Side-chain choices in a minibinder against a Ruminococcus DUF1851 protein

The surface this binder covers, on a DUF1851 domain-containing protein from Ruminococcus, runs from a group of strands and loops onto an adjoining helical region. It mixes aspartates and glutamates with isoleucines, tyrosines and small polar residues. The binder is a 63-residue helical miniprotein that lays its first two helices across it. All structures and outcomes here come from computational prediction of the complex and its interface, and none is measured.

Target sequence: MLKDYVKFRDIDVSRIEQYKGRLPEELFDFWREFGLGTFYNGYLKAIDPNEYIELVQQSYFDGEVTIPIFATAFGDIITWEDNKYIGILKYRYQDSDIISTGFEDFFEEVEEGILDDDYFTIKKYNAAVKKYGELEYDECFGYVPLLALGGKESVKNLKKVKMREHIALIAELTDGI

Starting binder: MSKEVKKLYFFYKNLVKYAKKNPNKKILEKYIKELEKLIEEHPEDAEVLEPLLEKLIKYYKKS

A model of the two together, with the target as the first chain:
Amino acid sequence: MLKDYVKFRDIDVSRIEQYKGRLPEELFDFWREFGLGTFYNGYLKAIDPNEYIELVQQSYFDGEVTIPIFATAFGDIITWEDNKYIGILKYRYQDSDIISTGFEDFFEEVEEGILDDDYFTIKKYNAAVKKYGELEYDECFGYVPLLALGGKESVKNLKKVKMREHIALIAELTDGI
Amino acid sequence: MSKEVKKLYFFYKNLVKYAKKNPNKKILEKYIKELEKLIEEHPEDAEVLEPLLEKLIKYYKKS
């Protein structure tokens, strides 16, 4: 699965000490080997928890036990929740789910394509890339107008947007997740 | 349902859907054991969880 990893930069080494005991050791090993970047054909990205943790805490009901660790090409935030689960915060839909019960299990599920249809909408991602090109690290495909404001869920309504700003806008305009 | 079972209910429902097809037996075996443990920890929720466990075991044996 990580054959297609595209590194963006190293993560600040202080993150390992900051999150010791609160994130799985396997994520620290991932950070040491790969840093921040994209994988799964550009659909998934490894993010710095510090860039998103305040947003998650303010916008998610269980935000106090939830640490952002990856993101999707649609600006969903993948999290480590309750120090045992992988979750997904789907700001585009104002919805959340648990998608795995272990850090390494998550990678197995991604490899098997289990998450592609029900969680990732991978067919829409593939169509968006074909129509608009690949995303930069700081971008996602966002629906314009927002689905929460009556926008239709169609590939033609997707645009490349700055991911953090887009998620923050959705969270501000909605009741969060 | 308890808070933890509410969080995991849709995960196991989707896992049953996965198990109907051509599942990876190692992945399915692991989650069957975890669901058994969840039922032991939350006996008050057994009525909603045991049907999911039964379906997972059924499909595991077929795979």

On the starting binder's first helix, Lys3, Glu4 and Lys7 meet charged target residues, Leu8 and Phe11 rest on the strands, and Asn14, Lys17 and Tyr18 reach toward the target's Ile114, Asp118 and Tyr119. Binder Asn24 sits in the connecting loop, and on the second helix Ile27, Lys30, Tyr31 and Glu34 face the target's stretch from Ser100 to Ile114. Each variant is built on and compared with the incumbent, meaning the best design so far, and every replacement is in the binder.

When K3E is introduced into the starting design, predicted binding is weakened. Lys3, near the beginning of the first helix, forms a salt bridge with the target's Asp62, whereas glutamate finds no lasting partner. The bridges from binder Glu4 to target Lys84 and from binder Lys7 to target Glu81 also go, so reversing this charge seems to disturb the neighbouring pairs too. Lys3 stays.

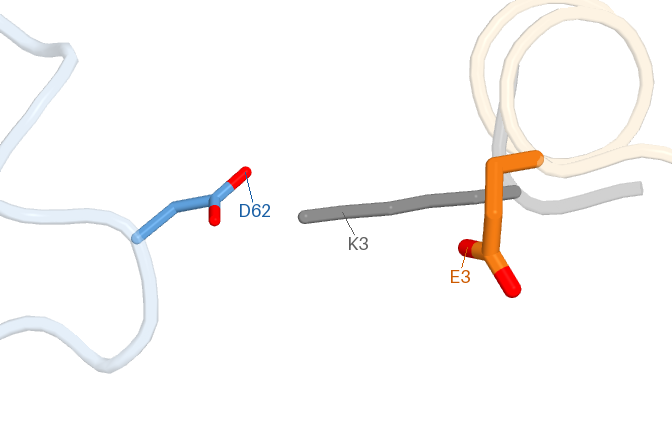
K3E beside target Asp62, with the old side chain in gray, the new one in orange and the target residue in blue. Each close-up shows one of several predicted models, with close polar atoms joined by dashes; the text counts only contacts that most of the models share.

If K17R is introduced into the binder, binding is expected to weaken sharply. Lys17 on the first helix pairs with the target's Asp118, but with arginine the binder cannot be placed reliably on the target. The charge is unchanged, and there are no trustworthy new contacts to explain so large an effect. The replacement is dropped.

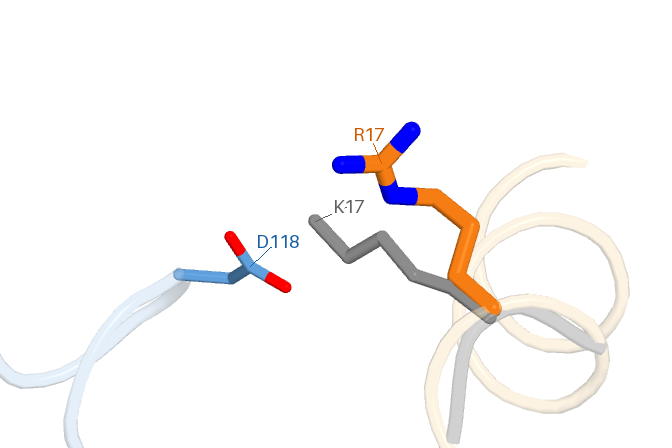
K17R near target Asp118, with the variant laid onto the earlier design's pose.

Versus the incumbent, the N24H/E34I variant is predicted to be a much weaker binder. Beforehand, the binder's loop residue Asn24 lies against target Glu112, while Glu34 hydrogen-bonds to target Thr101 and sits near the like charge of Asp105. Isoleucine would remove that repulsion along with the hydrogen bond, but the variant's position on the target is uncertain, and neither replacement can be blamed individually. Both are discarded.

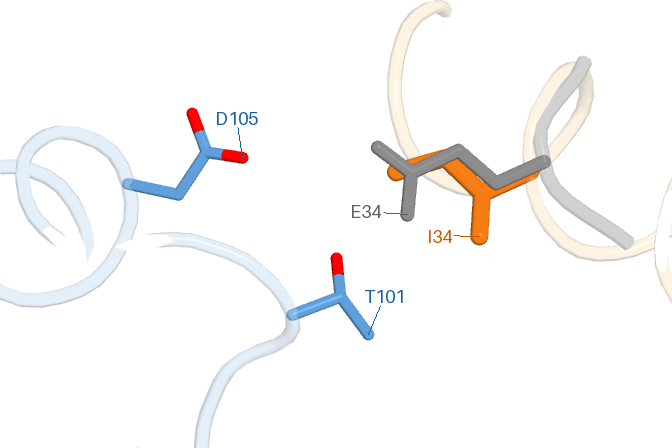
E34I with target Thr101 and Asp105.

When N14R/E34K goes into the incumbent, computed binding improves. On the first helix, Asn14 only hydrogen-bonds to the target's Tyr119. The longer Arg14 keeps that bond, leans on the same tyrosine, and reaches the target strand for a salt bridge with Asp97 and a hydrogen bond to the Ile98 backbone. On the second helix, Lys34 turns the like-charge encounter with target Asp105 into a salt bridge and bonds to both the side chain and backbone of Thr101.

Binder Lys17 loses its bridge to target Asp118, and binder Lys30 its packing against target Asp105. Both replacements bring positive charge to an aspartate, which plausibly outweighs those losses, though this variant cannot divide the credit. It becomes the incumbent.

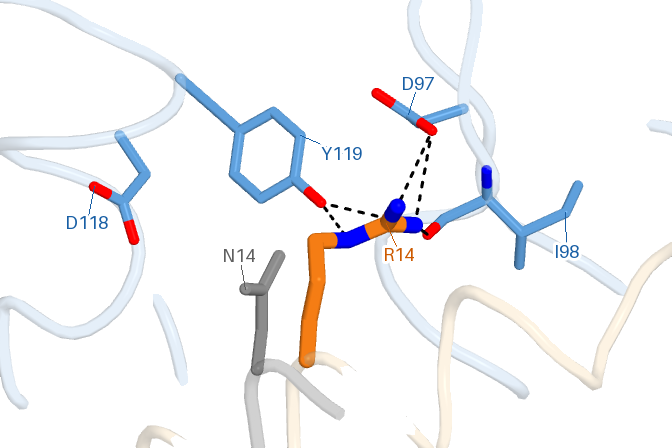
N14R with target Asp97, Ile98, Asp118 and Tyr119.

If Y31R is added, binding is predicted to improve. Tyr31, on the second helix, hydrogen-bonds to the target's Ser100 and Glu109 and rests against Thr101 and Glu109. Arginine instead lies along Asp105 and Glu109, bonds to the Asp105 backbone and forms salt bridges with Glu108 and Glu109. A long cationic side chain apparently suits this acidic target helix better than a neutral ring, even though binder Lys34 gives up its bond to the Thr101 side chain. Arg31 is carried forward.

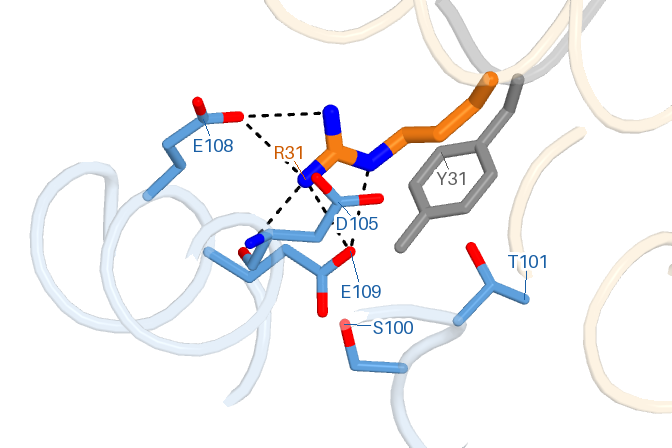
Y31R with target Ser100, Thr101, Asp105, Glu108 and Glu109.

Against that incumbent, the L8V variant is modelled as the stronger binder. Leu8 on the first helix touches the target's Tyr85 and Ile98, while the smaller valine reaches only Tyr85. Elsewhere, binder Glu41 gains a salt bridge with target Lys84. The shorter side chain may let the helices settle a little differently, but the local contacts alone do not explain the gain. Val8 joins the incumbent.

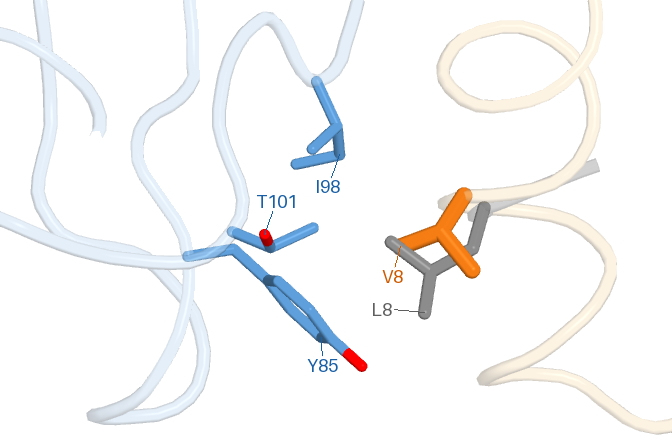
L8V with target Tyr85, Ile98 and Thr101.

When Y18H is introduced, modelled binding is weakened. Either ring at this first-helix position rests on the target's Ile114, and the differences appear on the binder's second helix. Ile27 leaves target Ile114, Lys30 loses its bridge to target Asp105, and Arg31 trades its bridge to Glu108 for one to Asp105. The larger tyrosine may help hold these neighbours in place, and it is retained.

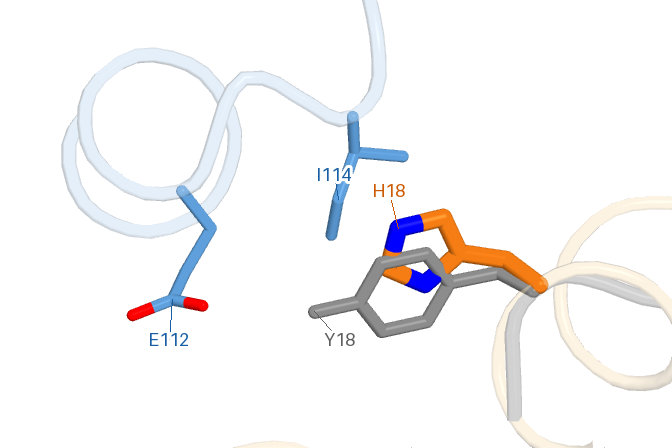
Y18H with target Glu112 and Ile114.

If R14Y is made, binding is expected to stay about the same. Tyrosine gives up arginine's links to the target's Asp97 and Ile98, but lies against Ile114, Asp118 and Tyr119 and hydrogen-bonds to the Ile114 backbone. Binder Lys17 regains target Asp118, and binder Phe11 and Tyr12 pick up packing against target Glu109 and Thr101, respectively. One set of interactions seems to compensate for the other, and the incumbent keeps Arg14.

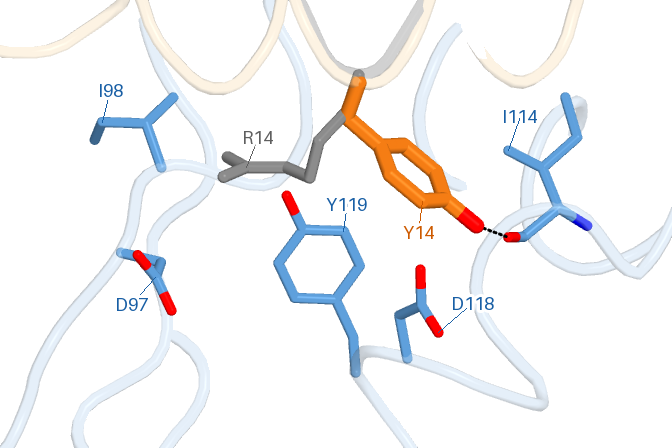
R14Y with target Asp97, Ile98, Ile114, Asp118 and Tyr119.

Compared with the incumbent, F11Q is predicted to be by far the weaker binder. Phe11, midway along the first helix, spreads its ring over the target's Ile99, Ser100 and Thr101. Glutamine retains packing only on Ser100 and hydrogen-bonds to Thr101. Binder Lys7 and Tyr18 gain contacts, but Lys3 loses target Asp62 and Glu4 loses target Tyr85. A flexible amide is probably a poor substitute for a broad nonpolar face, so Phe11 remains.

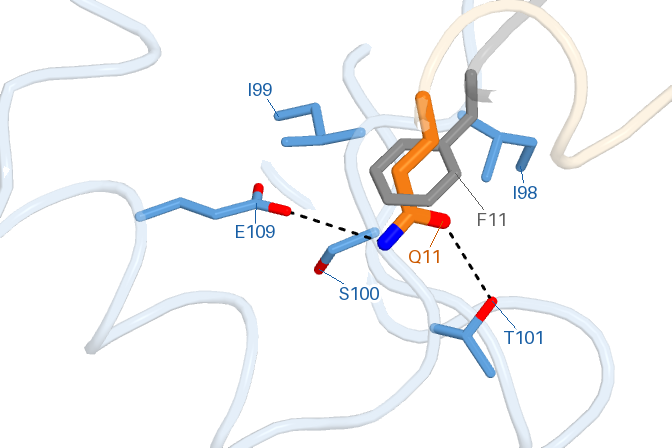
F11Q with target Ile98, Ile99, Ser100, Thr101 and Glu109.

When K3R/F11D is introduced, predicted binding is greatly weakened. Arg3 keeps the bridge to target Asp62 and adds one to Asp82, but Asp11 only grazes the patch that phenylalanine covers. Binder Arg31 also loses target Asp105 and Glu108, while gaining a bond to Thr101. Given F11Q, the missing ring is the likelier cause, perhaps worsened by adding negative charge near an acidic surface, although Arg3 is not tested alone. Neither replacement is kept.

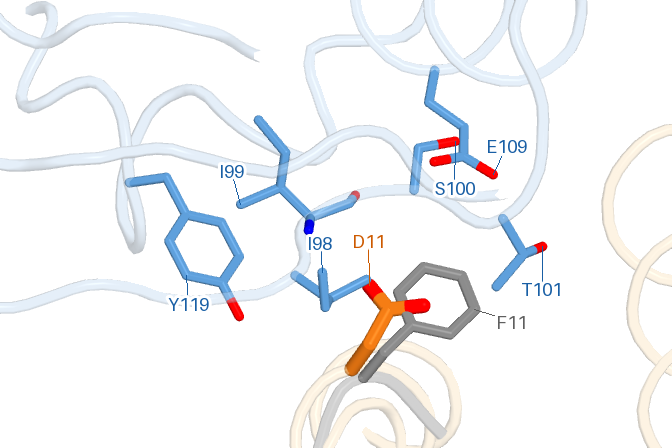
F11D with target Ile98, Ile99, Ser100, Thr101, Glu109 and Tyr119.

If the binder takes Y18W/K30Y, computed binding falls steeply. Trp18 sits on target Ile114 as tyrosine does. On the second helix, Tyr30 still touches target Asp105 but cannot make lysine's salt bridges to Asp105 and Glu108. The bridges from binder Lys3 to target Asp62 and binder Glu41 to target Lys84 vanish as well. Lost charge pairing is a reasonable explanation, but tryptophan's bulk could contribute. The incumbent stands.

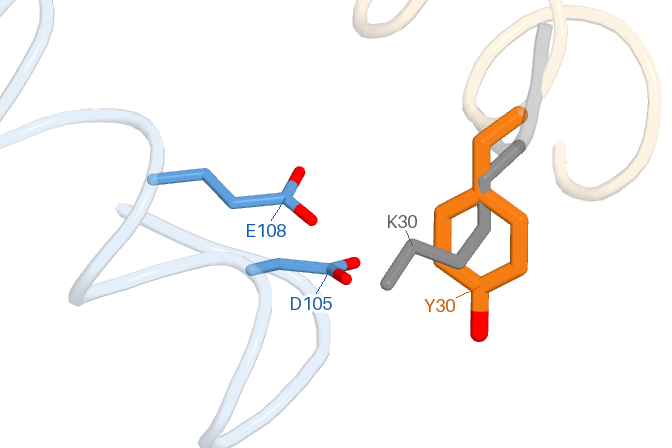
K30Y with target Asp105 and Glu108.

Versus the incumbent, F11W/Y18R is expected to bind far more weakly. Trp11 covers the same target residues as phenylalanine and adds a hydrogen bond to the Ile99 backbone, while Arg18 still lies against target Ile114. Binder Lys7, Tyr12 and Arg31 even gain interactions. The contacts do not account for this result, a reminder that a busier interface need not be a better one. The pair is set aside.

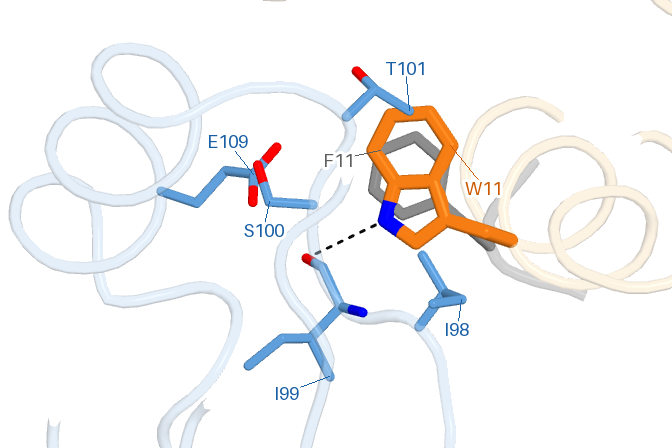
F11W with target Ile98, Ile99, Ser100, Thr101 and Glu109.

When K34E restores the starting residue at position 34, modelled binding is much weakened. Glutamate can hydrogen-bond to the target's Thr101, but lysine's bond to that residue's backbone is gone, and the salt bridge with Asp105 becomes a meeting of like charges. Binder Arg14 and Ile27 lose some contacts, while Lys7 and Arg31 gain others. This single replacement shows that Lys34 matters in the current design, most likely through its charge, and it stays.

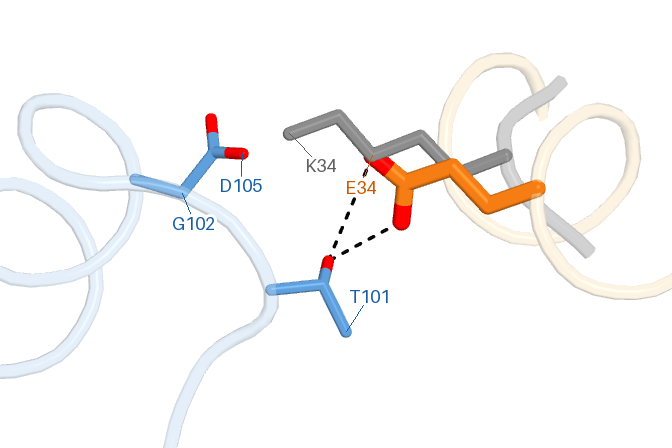
K34E with target Thr101, Gly102 and Asp105.

If V48I is introduced, predicted binding is essentially unchanged. Position 48 lies on the binder's third helix, where neither valine nor isoleucine makes persistent contact with the target. A conservative change away from the interface presumably has little to act on, and Val48 is left in place.

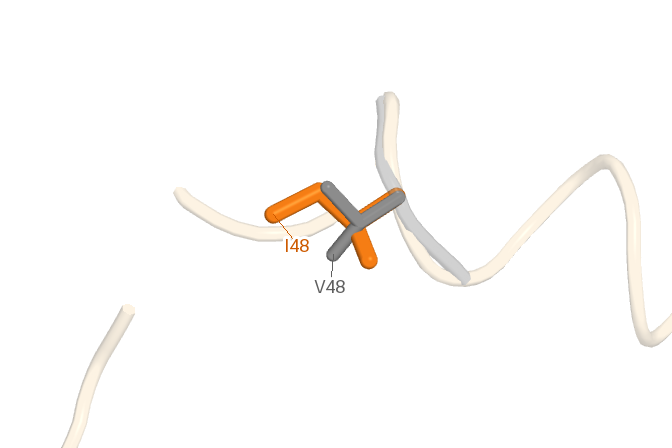
V48I, with no target residue close enough to be drawn.

Next to the incumbent, the R31L variant is computed to be a much weaker binder. Leucine merely brushes the target's Thr101, forfeiting arginine's hold on Asp105, Glu108 and Glu109. Binder Ile27 also loses target Ile114, although Asn24 gains packing against target Glu112. A nonpolar side chain seems to have little to offer this cluster of carboxylates, and Arg31 is retained.

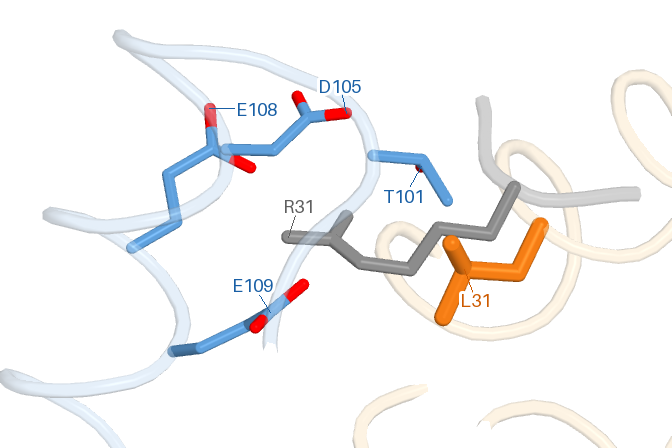
R31L with target Thr101, Asp105, Glu108 and Glu109.

When R31N is introduced instead, binding is predicted to weaken. Asparagine also loses arginine's contacts with the acidic helix, but it hydrogen-bonds to target Thr101, and binder Lys34 regains a bond to the same side chain. These polar contacts may be why it costs less than leucine. Arg31 stays, having now outperformed tyrosine, leucine and asparagine in the predictions.

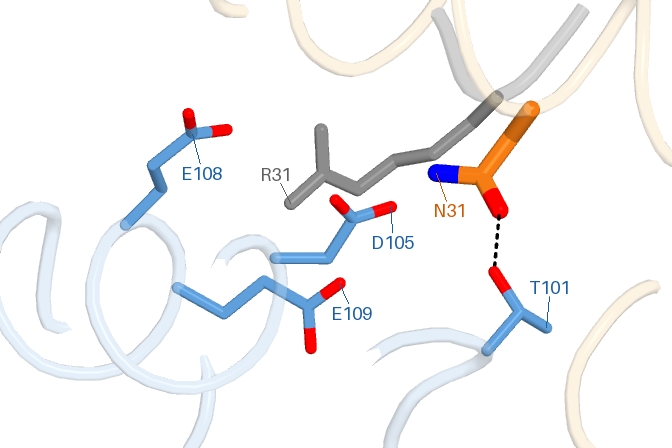
R31N with target Thr101, Asp105, Glu108 and Glu109.

If R14N/K34E is put into the incumbent, binding is expected to weaken greatly. Asn14 keeps only the hydrogen bond to target Tyr119, and Glu34 again faces the like charge of target Asp105. Binder Arg31 loses its bond to the Asp105 backbone and its bridge to Glu108, although binder Lys17 recovers target Asp118. Since K34E alone is already very costly, this says little about what Arg14 contributes. Both reversions are rejected.

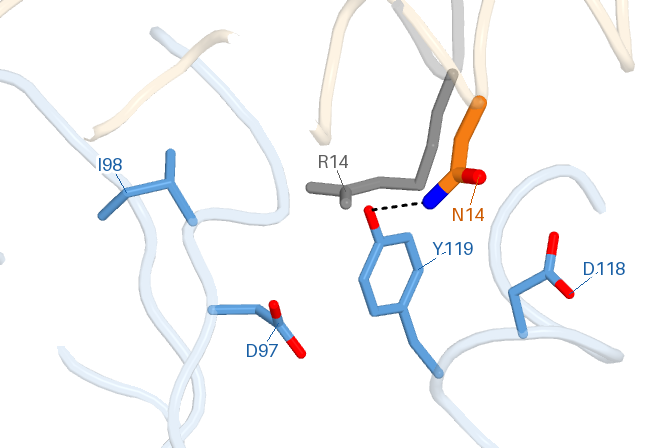
R14N with target Asp97, Ile98, Asp118 and Tyr119.

Versus the incumbent, E4D/F11L is modelled as the weaker binder. Early in the first helix, Asp4 preserves the salt bridge to target Lys84 and the hydrogen bond to Tyr85, but no longer lies against that tyrosine. Leu11 covers target Ile98, Ile99 and Ser100 and leaves Thr101, and binder Glu41 loses its bridge to Lys84. Leucine's nonpolar surface may explain why the loss is milder than with glutamine, but the two replacements cannot be separated. Neither is adopted.

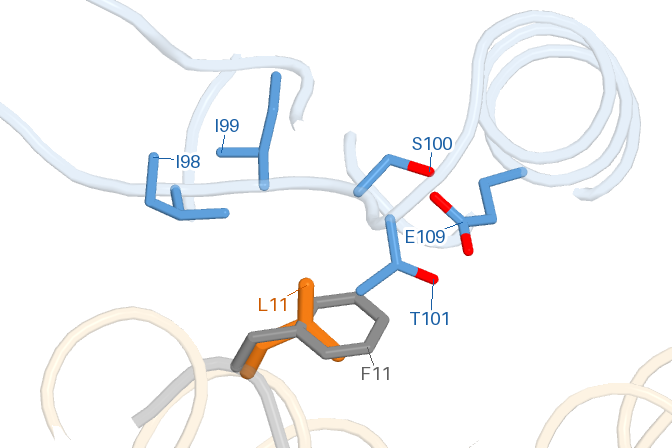
F11L with target Ile98, Ile99, Ser100, Thr101 and Glu109.

The best design overall is L8V/N14R/Y31R/E34K. It has a confidently modelled interface and is predicted to bind far better than the starting design.

Final binder: MSKEVKKVYFFYKRLVKYAKKNPNKKILEKRIKKLEKLIEEHPEDAEVLEPLLEKLIKYYKKS

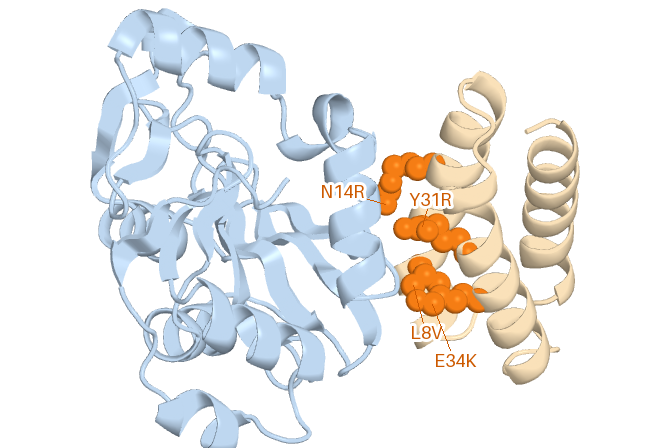
The whole final complex, with the target in pale blue, the binder in pale orange and the side chains that differ from the start as orange spheres.

For this target, the predictions favor positive side chains at the acidic patches on either side of an aromatic contact. The clearest cases are binder Arg31 against target Glu108 and Glu109, binder Lys34 against target Asp105, and binder Lys3 against target Asp62. Binder Lys7 and Lys30 fit the pattern, though neither is tested alone. Between the patches, phenylalanine is the preferred residue at binder position 11, covering target Ile99 to Thr101. Valine does better than leucine at position 8 beside target Tyr85, and tyrosine better than histidine at position 18 on target Ile114. Position 14 accepts arginine or tyrosine, each reaching target Tyr119, while binder Glu4 and Glu41 supply negative charge for target Lys84.

The predictions argue against glutamate at binder positions 3 and 34, neutral residues at 31, and trading the ring at 11 for a smaller polar side chain. They also discourage adding arginine or bulk indiscriminately, since K17R and both tryptophan-containing variants fare badly. Positive charge appears most useful where it points directly at a target carboxylate and leaves the aromatic contact intact.